Changes to a minibinder against a Wuchereria bancrofti Inhibitor of Apoptosis domain-containing protein

Target sequence: MLITLLIAFYLRFYGLFHSVEKLKRYHKDYQNMAAIVDLLNWDAYTEHIFCSNRLKSFTKNAWPHQQSVNLSPEKMAKAGFFFDPDDDNIDGVSCPFCLKSLTGWEDSDDPLVEHAKRKDICYFARLDKDEKEWTVEDFLRLLAQRRASMMV

Starting binder sequence: MTEEEKEALFIEFLAYAFEVMKNFEEFIKENPGLDEEKKRRMAEELMDFLEKNFKELLEEIDNN

The site is mostly helical and hydrophobic, and the 64-residue binder meets it with two helices joined by a loop. The first helix reaches from target Phe9 to target Phe50, Trp134 and Phe139. The second lies against target Phe13, Leu16, Val136 and Leu140 and forms salt bridges with target Arg12.

All structures and binding effects described here are predicted by computation, not measured. Each variant is made from and compared with the working design, the best so far. Changed residues are always the binder's.

The first variant changes Leu14 to Ile, Glu25 to Gln, Glu30 to Asp and Glu45 to Thr. It ranks far lower, with no reliable placement on the target. The original residues pack against target Phe9, Leu2, Phe50 and Val136, respectively. Glu25 also hydrogen-bonds to the target's Leu2 backbone and Glu30 to its Ser52, so altered charge or reach could contribute.

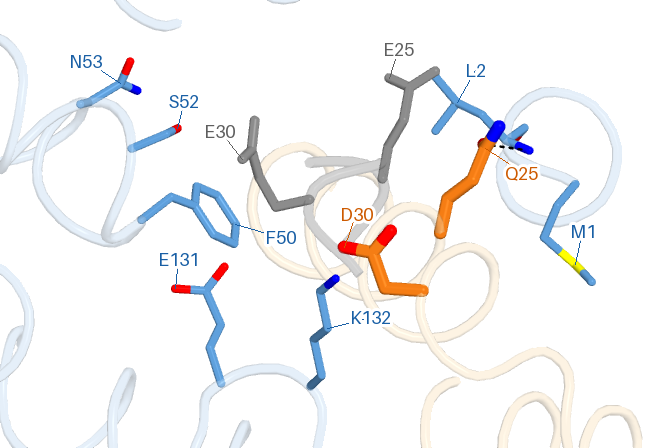
Glu25 to Gln and Glu30 to Asp near target Leu2, Phe50 and Ser52, with old side chains gray, new ones orange and target residues blue. Here and below, any dashes link polar atoms that lie close in one sampled model; some don't hold up in repeat predictions, and the text doesn't count them.

Changing Phe27 to Arg alone makes predicted affinity fall sharply. The ring sits against target Phe50, Glu131 and Trp134, and without it the model finds no convincing complex. A flexible, charged side chain probably suits this largely aromatic pocket poorly.

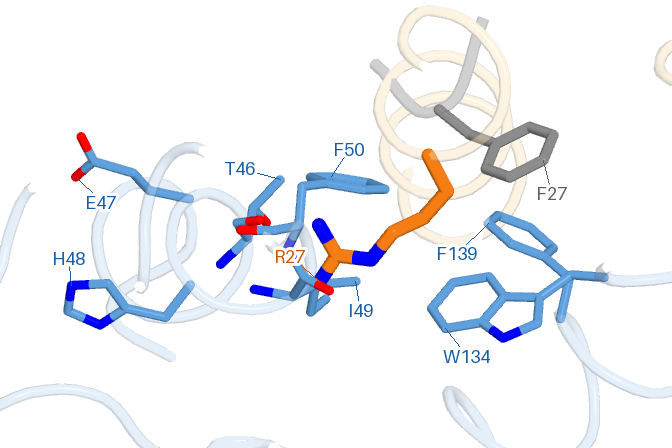
Phe27 to Arg, overlaid on the earlier pose, near target Phe50, Trp134 and Phe139.

With Lys22 to Val and Met42 to Ile, the binder is much less likely to bind, by the model. Lys22 only grazes target Leu2, whereas Met42 packs on target Thr135 and Val136. Both replacements branch close to the backbone, which is less favorable in a helix, though the uncertain pose leaves the cause open.

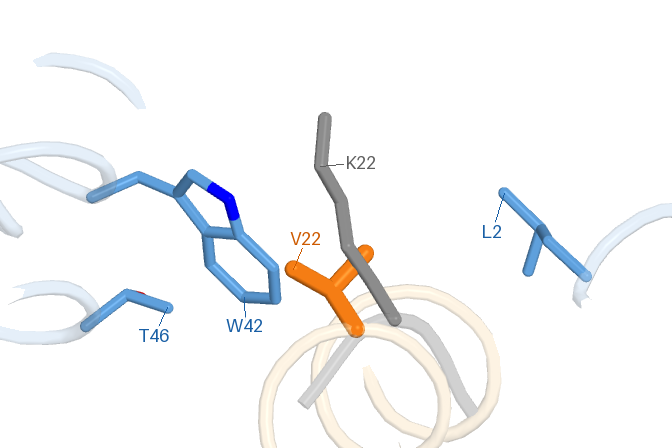
Lys22 to Val, overlaid on the earlier pose, near target Leu2, Trp42 and Thr46.

Together, Ile11 to Lys, Glu19 to Thr, Asn23 to Leu and Glu30 to Lys leave the ranking about level. Leu23 keeps the asparagine's contacts with target Phe139 and Leu143 and adds target Trp42, Thr46, Ile49 and Phe50. Lys30 preserves the glutamate's contacts, and Lys11 brushes target Asp29. However, Thr19 gives up a salt bridge to target Arg147, the pose shifts, and contacts with target Leu140 and Lys132 are lost. Gains and losses may cancel, and the starting design stays.

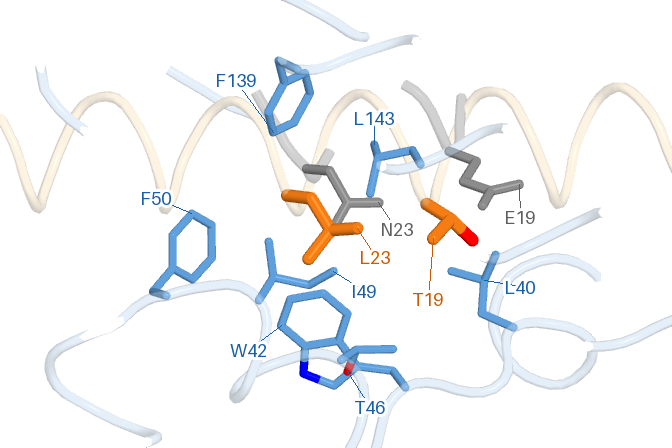
Asn23 to Leu and Glu19 to Thr near target Leu40, Trp42, Ile49, Phe50 and Phe139.

The pair Phe13 to Val and Phe27 to Val underperforms heavily in silico. It removes the rings that rest on target Phe9 and on target Phe50 and Trp134, and no dependable pose remains. Valine is hydrophobic but may be too small to replace them.

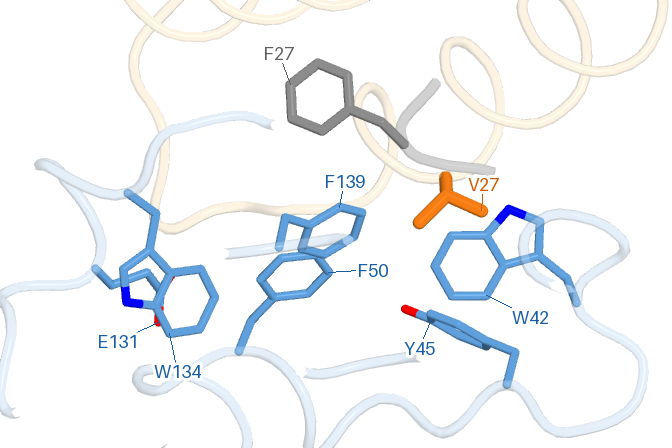
Phe27 to Val near target Phe50, Glu131, Trp134 and Phe139.

Another variant combines Phe24 to Tyr, Glu26 to Ala, Phe27 to Val and Glu51 to Phe. Predicted affinity falls steeply, and the placement is uncertain. Besides losing the ring at 27, it adds a hydroxyl where Phe24 meets target Phe139, trims a side chain touching target Phe50, and removes Glu51's charge pairing with target Arg12. Any of these could matter.

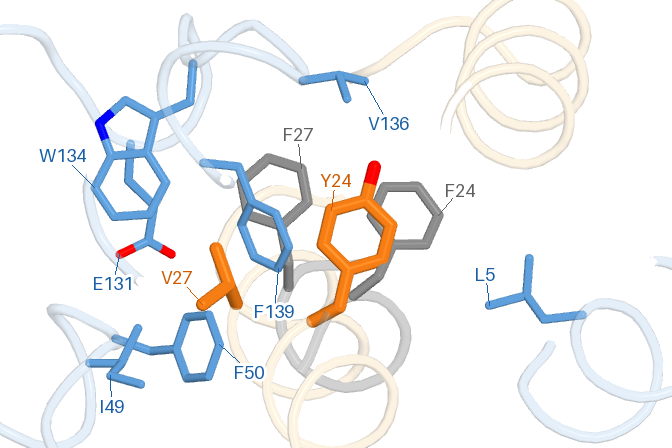
Phe27 to Val and Phe24 to Tyr, overlaid on the earlier pose, near target Phe50, Trp134 and Phe139.

Ile11 to Asn with Phe24 to Gly ranks far lower. Ile11 has no steady target contact, so suspicion falls on glycine, which removes the ring against target Phe139 and tends to loosen helices. The model cannot dock this variant with confidence.

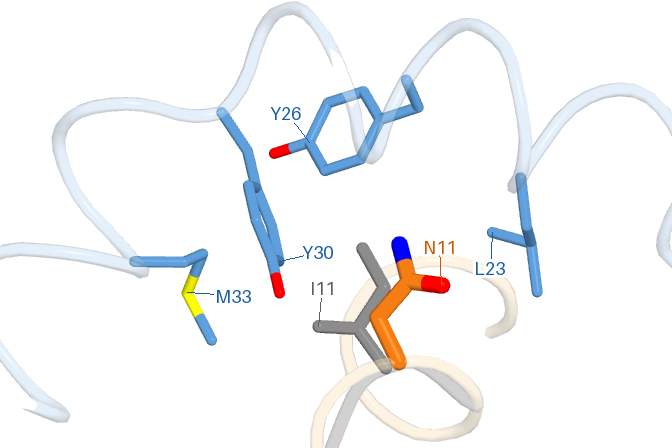
Ile11 to Asn, overlaid on the earlier pose, near target Tyr26, Tyr30 and Met33.

When Asn23 changes to Arg and Glu25 to Arg, binding becomes far less likely, by the model, and the pose is unresolved. Position 23 faces the greasy side chains of target Phe139 and Leu143, an awkward setting for a charge. Arginine at 25 also cannot accept a backbone hydrogen bond from target Leu2 as glutamate can.

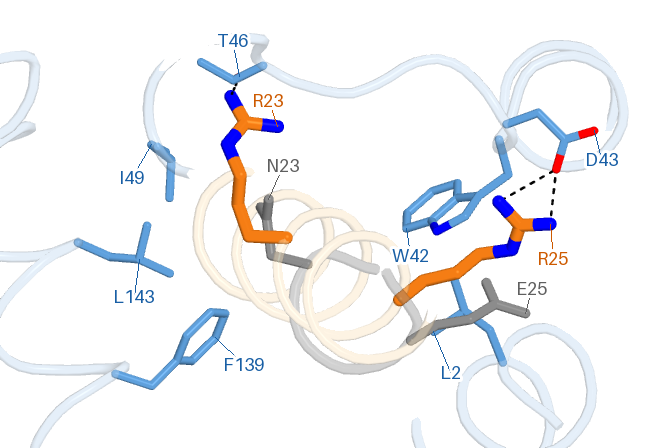
Asn23 to Arg and Glu25 to Arg near target Leu2, Trp42, Phe139 and Leu143.

Asn23 to Ser and Leu46 to Phe together underperform by a wide margin in silico. Serine offers less surface to target Phe139 and Leu143, while phenylalanine may crowd the spot where Leu46 meets target Leu140. No trustworthy structure emerges to test either idea.

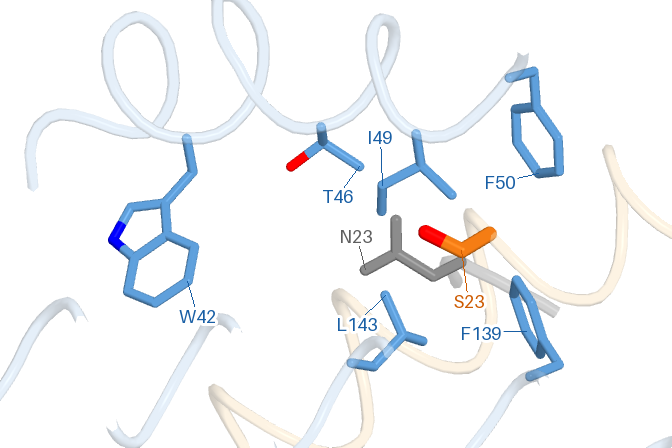
Asn23 to Ser near target Trp42, Phe50, Phe139 and Leu143.

The single change Met42 to Leu brings a large fall in predicted affinity and leaves no settled pose. Methionine packs on target Thr135 and Val136 from the second helix. Because leucine is also hydrophobic, shape probably matters: a long, unbranched chain may fit where leucine, and the earlier isoleucine, do not.

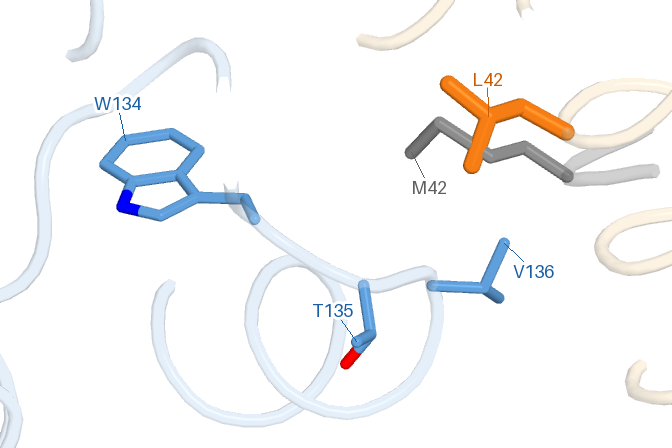
Met42 to Leu near target Trp134, Thr135 and Val136.

Lys22 to Met, on its own, outperforms the working design in silico. Where lysine scarcely reaches target Leu2, methionine packs against both it and target Trp42. An uncharged chain of similar length plausibly suits these neighbors, with reach that the earlier valine lacks. Elsewhere, binder Met47 gains a backbone hydrogen bond to target Arg12, and binder Asp62 a salt bridge to target Lys22. Met22 is carried forward.

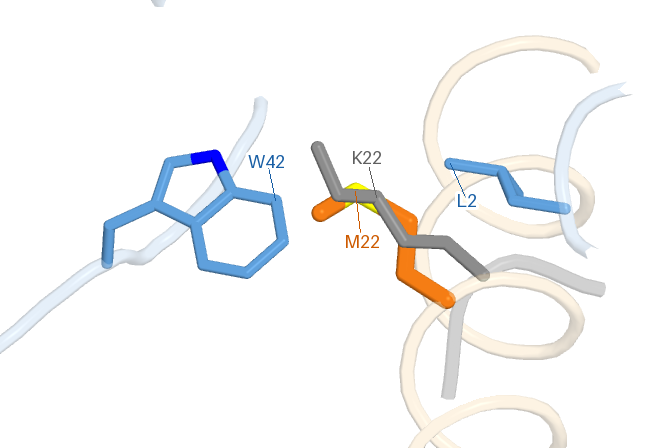
Lys22 to Met near target Leu2 and Trp42.

With Asn23 to Leu and Leu34 to Arg, predicted affinity rises. Leu23 again extends the packing from target Phe139 and Leu143 to target Trp42, Ile49 and Phe50, a pocket that seems to suit a nonpolar residue. In the loop, Arg34 trades packing on target Lys132 for hydrogen bonds to the backbone of target Lys132 and Trp134. Binder Asn31 also gains a bond to that backbone, although binder Val20 loosens from target Leu140. The changes share the credit, and both join the working design.

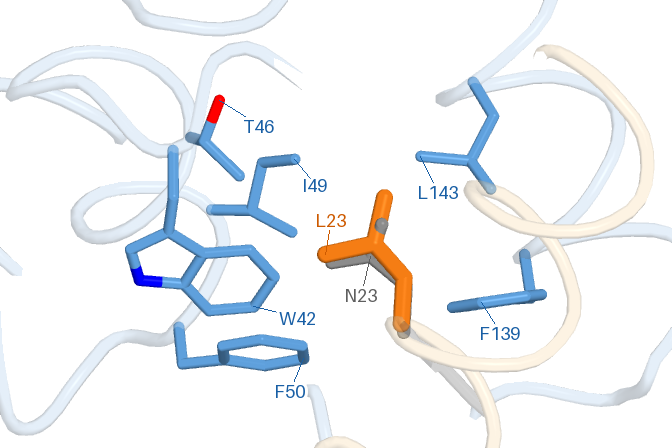
Asn23 to Leu near target Trp42, Ile49, Phe50, Phe139 and Leu143.

A variant carrying Val20 to Gly, Phe24 to Tyr, Phe54 to Tyr and Leu58 to Glu ranks much lower, with no credible docking. Glycine may weaken the first helix. The other changes bring polar groups to hydrophobic surfaces: position 24 faces target Met1 and Phe139, 54 faces target Phe13, Leu16 and Phe17, and 58 just reaches target Leu16.

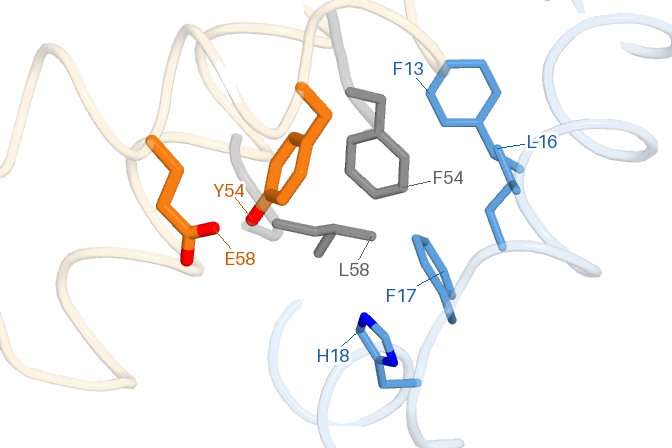
Phe54 to Tyr and Leu58 to Glu, overlaid on the earlier pose, near target Phe13, Leu16 and Phe17.

Glu7 to Arg, Leu46 to Val, Phe54 to Leu and Leu58 to Met make the binder more likely to bind, by the model. Arg7 exchanges contact with target Tyr26 for a salt bridge to target Asp29. The smaller Val46 keeps target Val136 but releases target Leu140. Leu54 keeps target Phe13 and Leu16, while target Phe17 passes to Met58, which also reaches target Tyr26. In the first helix, Leu14 moves from target Phe9 to target Met33, and Phe18 gains target Ala34. The charge pairing and repacking may both help, and all four changes are kept.

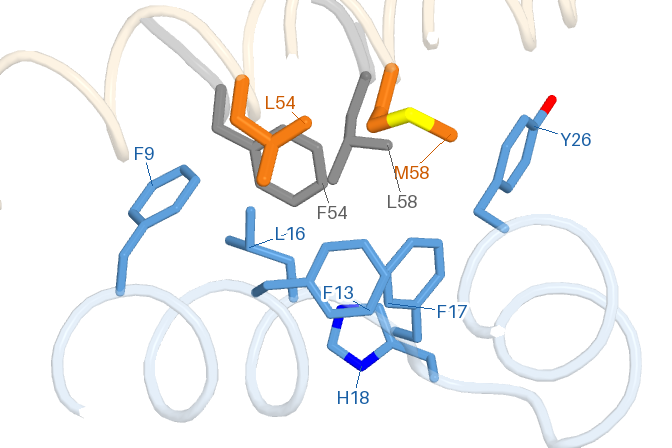
Phe54 to Leu and Leu58 to Met near target Phe13, Leu16, Phe17 and Tyr26.

Lys6 to Leu with Tyr16 to Arg leaves predicted affinity essentially unchanged. Position 6 only skims target Tyr26 with either residue. Arg16 still packs on target Arg147, though it brings like charges together, which this spot appears to tolerate. Neither change is kept.

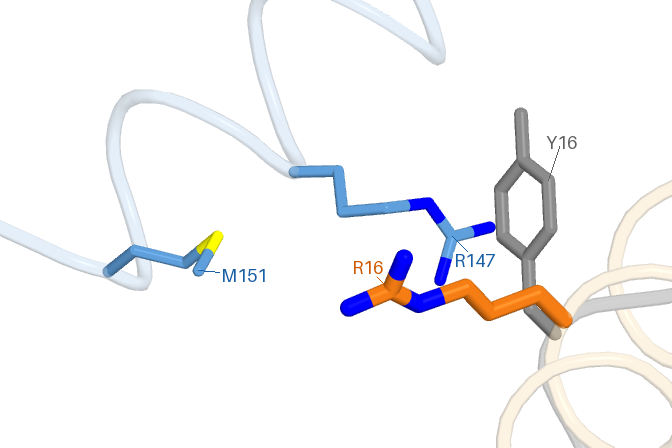
Tyr16 to Arg near target Arg147 and Met151.

Changing Glu3 to Gln and Val46 to Gln drops the ranking far below the working design and leaves the pose in doubt. The first change removes a salt bridge to target Arg25. The second sets a polar amide against target Val136, where leucine and valine have both been accommodated.

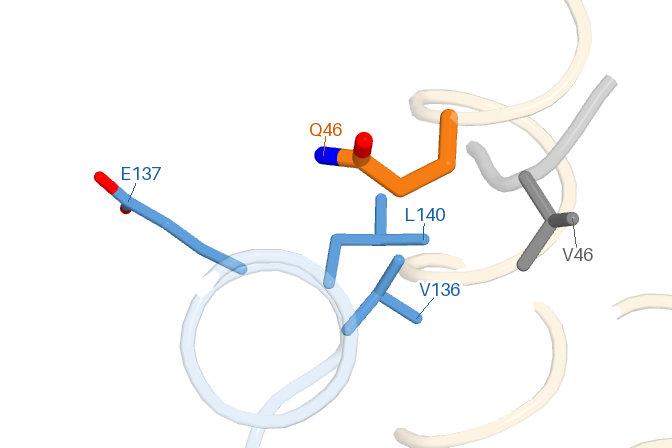
Val46 to Gln, overlaid on the earlier pose, near target Val136, Glu137 and Leu140.

Glu45 to Phe underperforms in silico. The ring extends the glutamate's contact with target Val136 to target Glu137 and Leu140, so local packing does not explain the result. The cost may lie in the first helix, where Phe10, Leu14 and Phe18 lose target Phe13, Met33 and Tyr30, respectively, although the latter two find new partners.

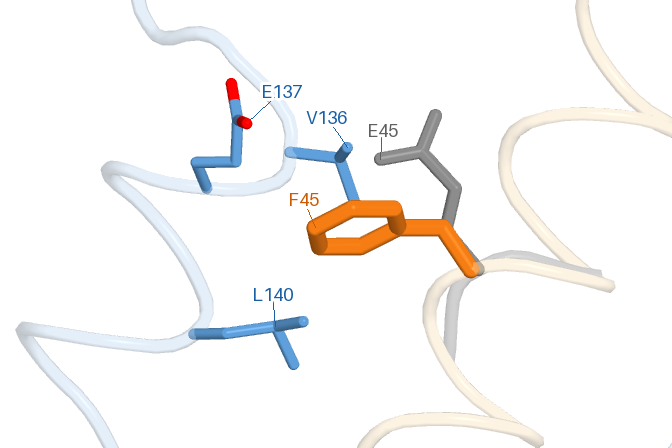
Glu45 to Phe near target Val136, Glu137 and Leu140.

After Arg7 to His and Asn31 to Gln, the binder is less likely to bind, by the model. His7 touches target Arg25 and Tyr26 but reduces the salt bridge with target Asp29 to a hydrogen bond. Gln31 loses the asparagine's hydrogen bonds to target Glu131 and the Lys132 backbone, perhaps because it is too long. Neighboring binder Glu30 also lets go of target Phe50 and Ser52.

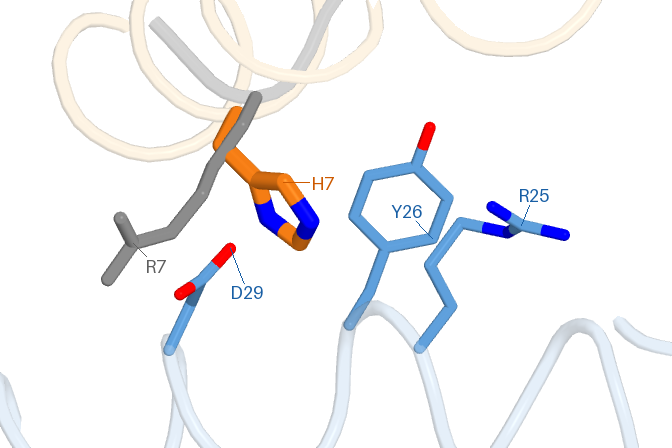
Arg7 to His near target Arg25, Tyr26 and Asp29.

Met21 to Ile, Ala43 to Gln, Glu45 to Gly and Glu51 to Asn together cause a steep fall in predicted affinity. Ile21 keeps target Leu5 and Leu6 but swaps target Phe9 for Leu2, and Gln43 presses closer to target Leu5. Gly45 nearly loses target Val136, and Asn51 cannot keep the salt bridge to target Arg12. The pose shifts, pulling binder Phe18 from target Tyr30 and Ala34. Several of these losses probably add up.

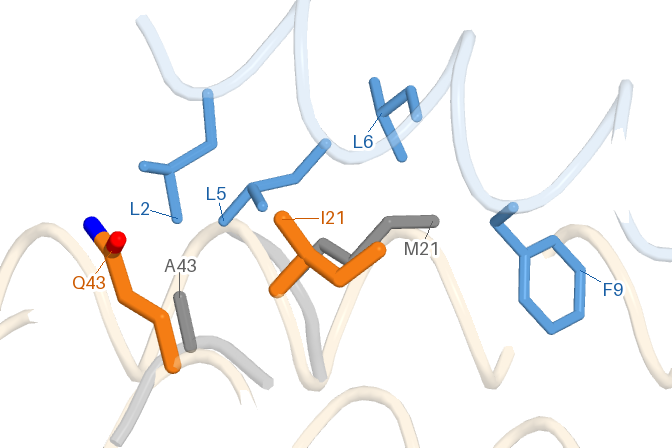
Met21 to Ile and Ala43 to Gln near target Leu2, Leu5, Leu6 and Phe9.

The best design overall carries Arg7, Met22, Leu23, Arg34, Val46, Leu54 and Met58. It ranks far higher than the starting design, and its interface is predicted with confidence.

Final binder sequence: MTEEEKRALFIEFLAYAFEVMMLFEEFIKENPGRDEEKKRRMAEEVMDFLEKNLKELMEEIDNN

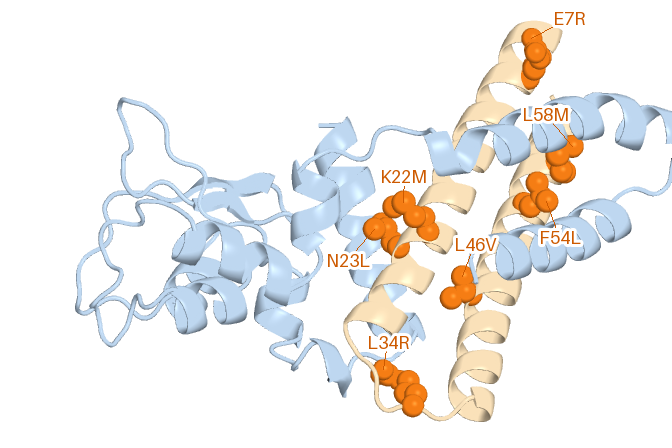
The final complex, with the target pale blue, the binder pale orange and side chains that differ from the start as orange spheres.

For this target, the predictions favor a well-fitted hydrophobic core. Single changes give the clearest evidence: keep binder Phe27 against target Phe50 and Trp134, keep Met42 against target Val136, and use methionine at 22 to reach target Leu2 and Trp42. Combined changes support Leu23 in the pocket lined by target Ile49, Phe139 and Leu143, Phe24 against target Phe139, and nonpolar, aliphatic side chains at 46, 54 and 58. Binder Phe13, Met21, Met47 and Leu50 cover target Phe9.

Around this core, the favored design pairs binder Glu3 with target Arg25, Arg7 with target Asp29, and Glu44, Asp48 and Glu51 with target Arg12. Binder Asn31 and Arg34 hydrogen-bond to the target backbone around Lys132. The predictions argue against charged or very small residues in the hydrophobic pockets, glycine in the helices, leucine at 42, and phenylalanine at 45, whose extra contacts do not translate into higher predicted affinity.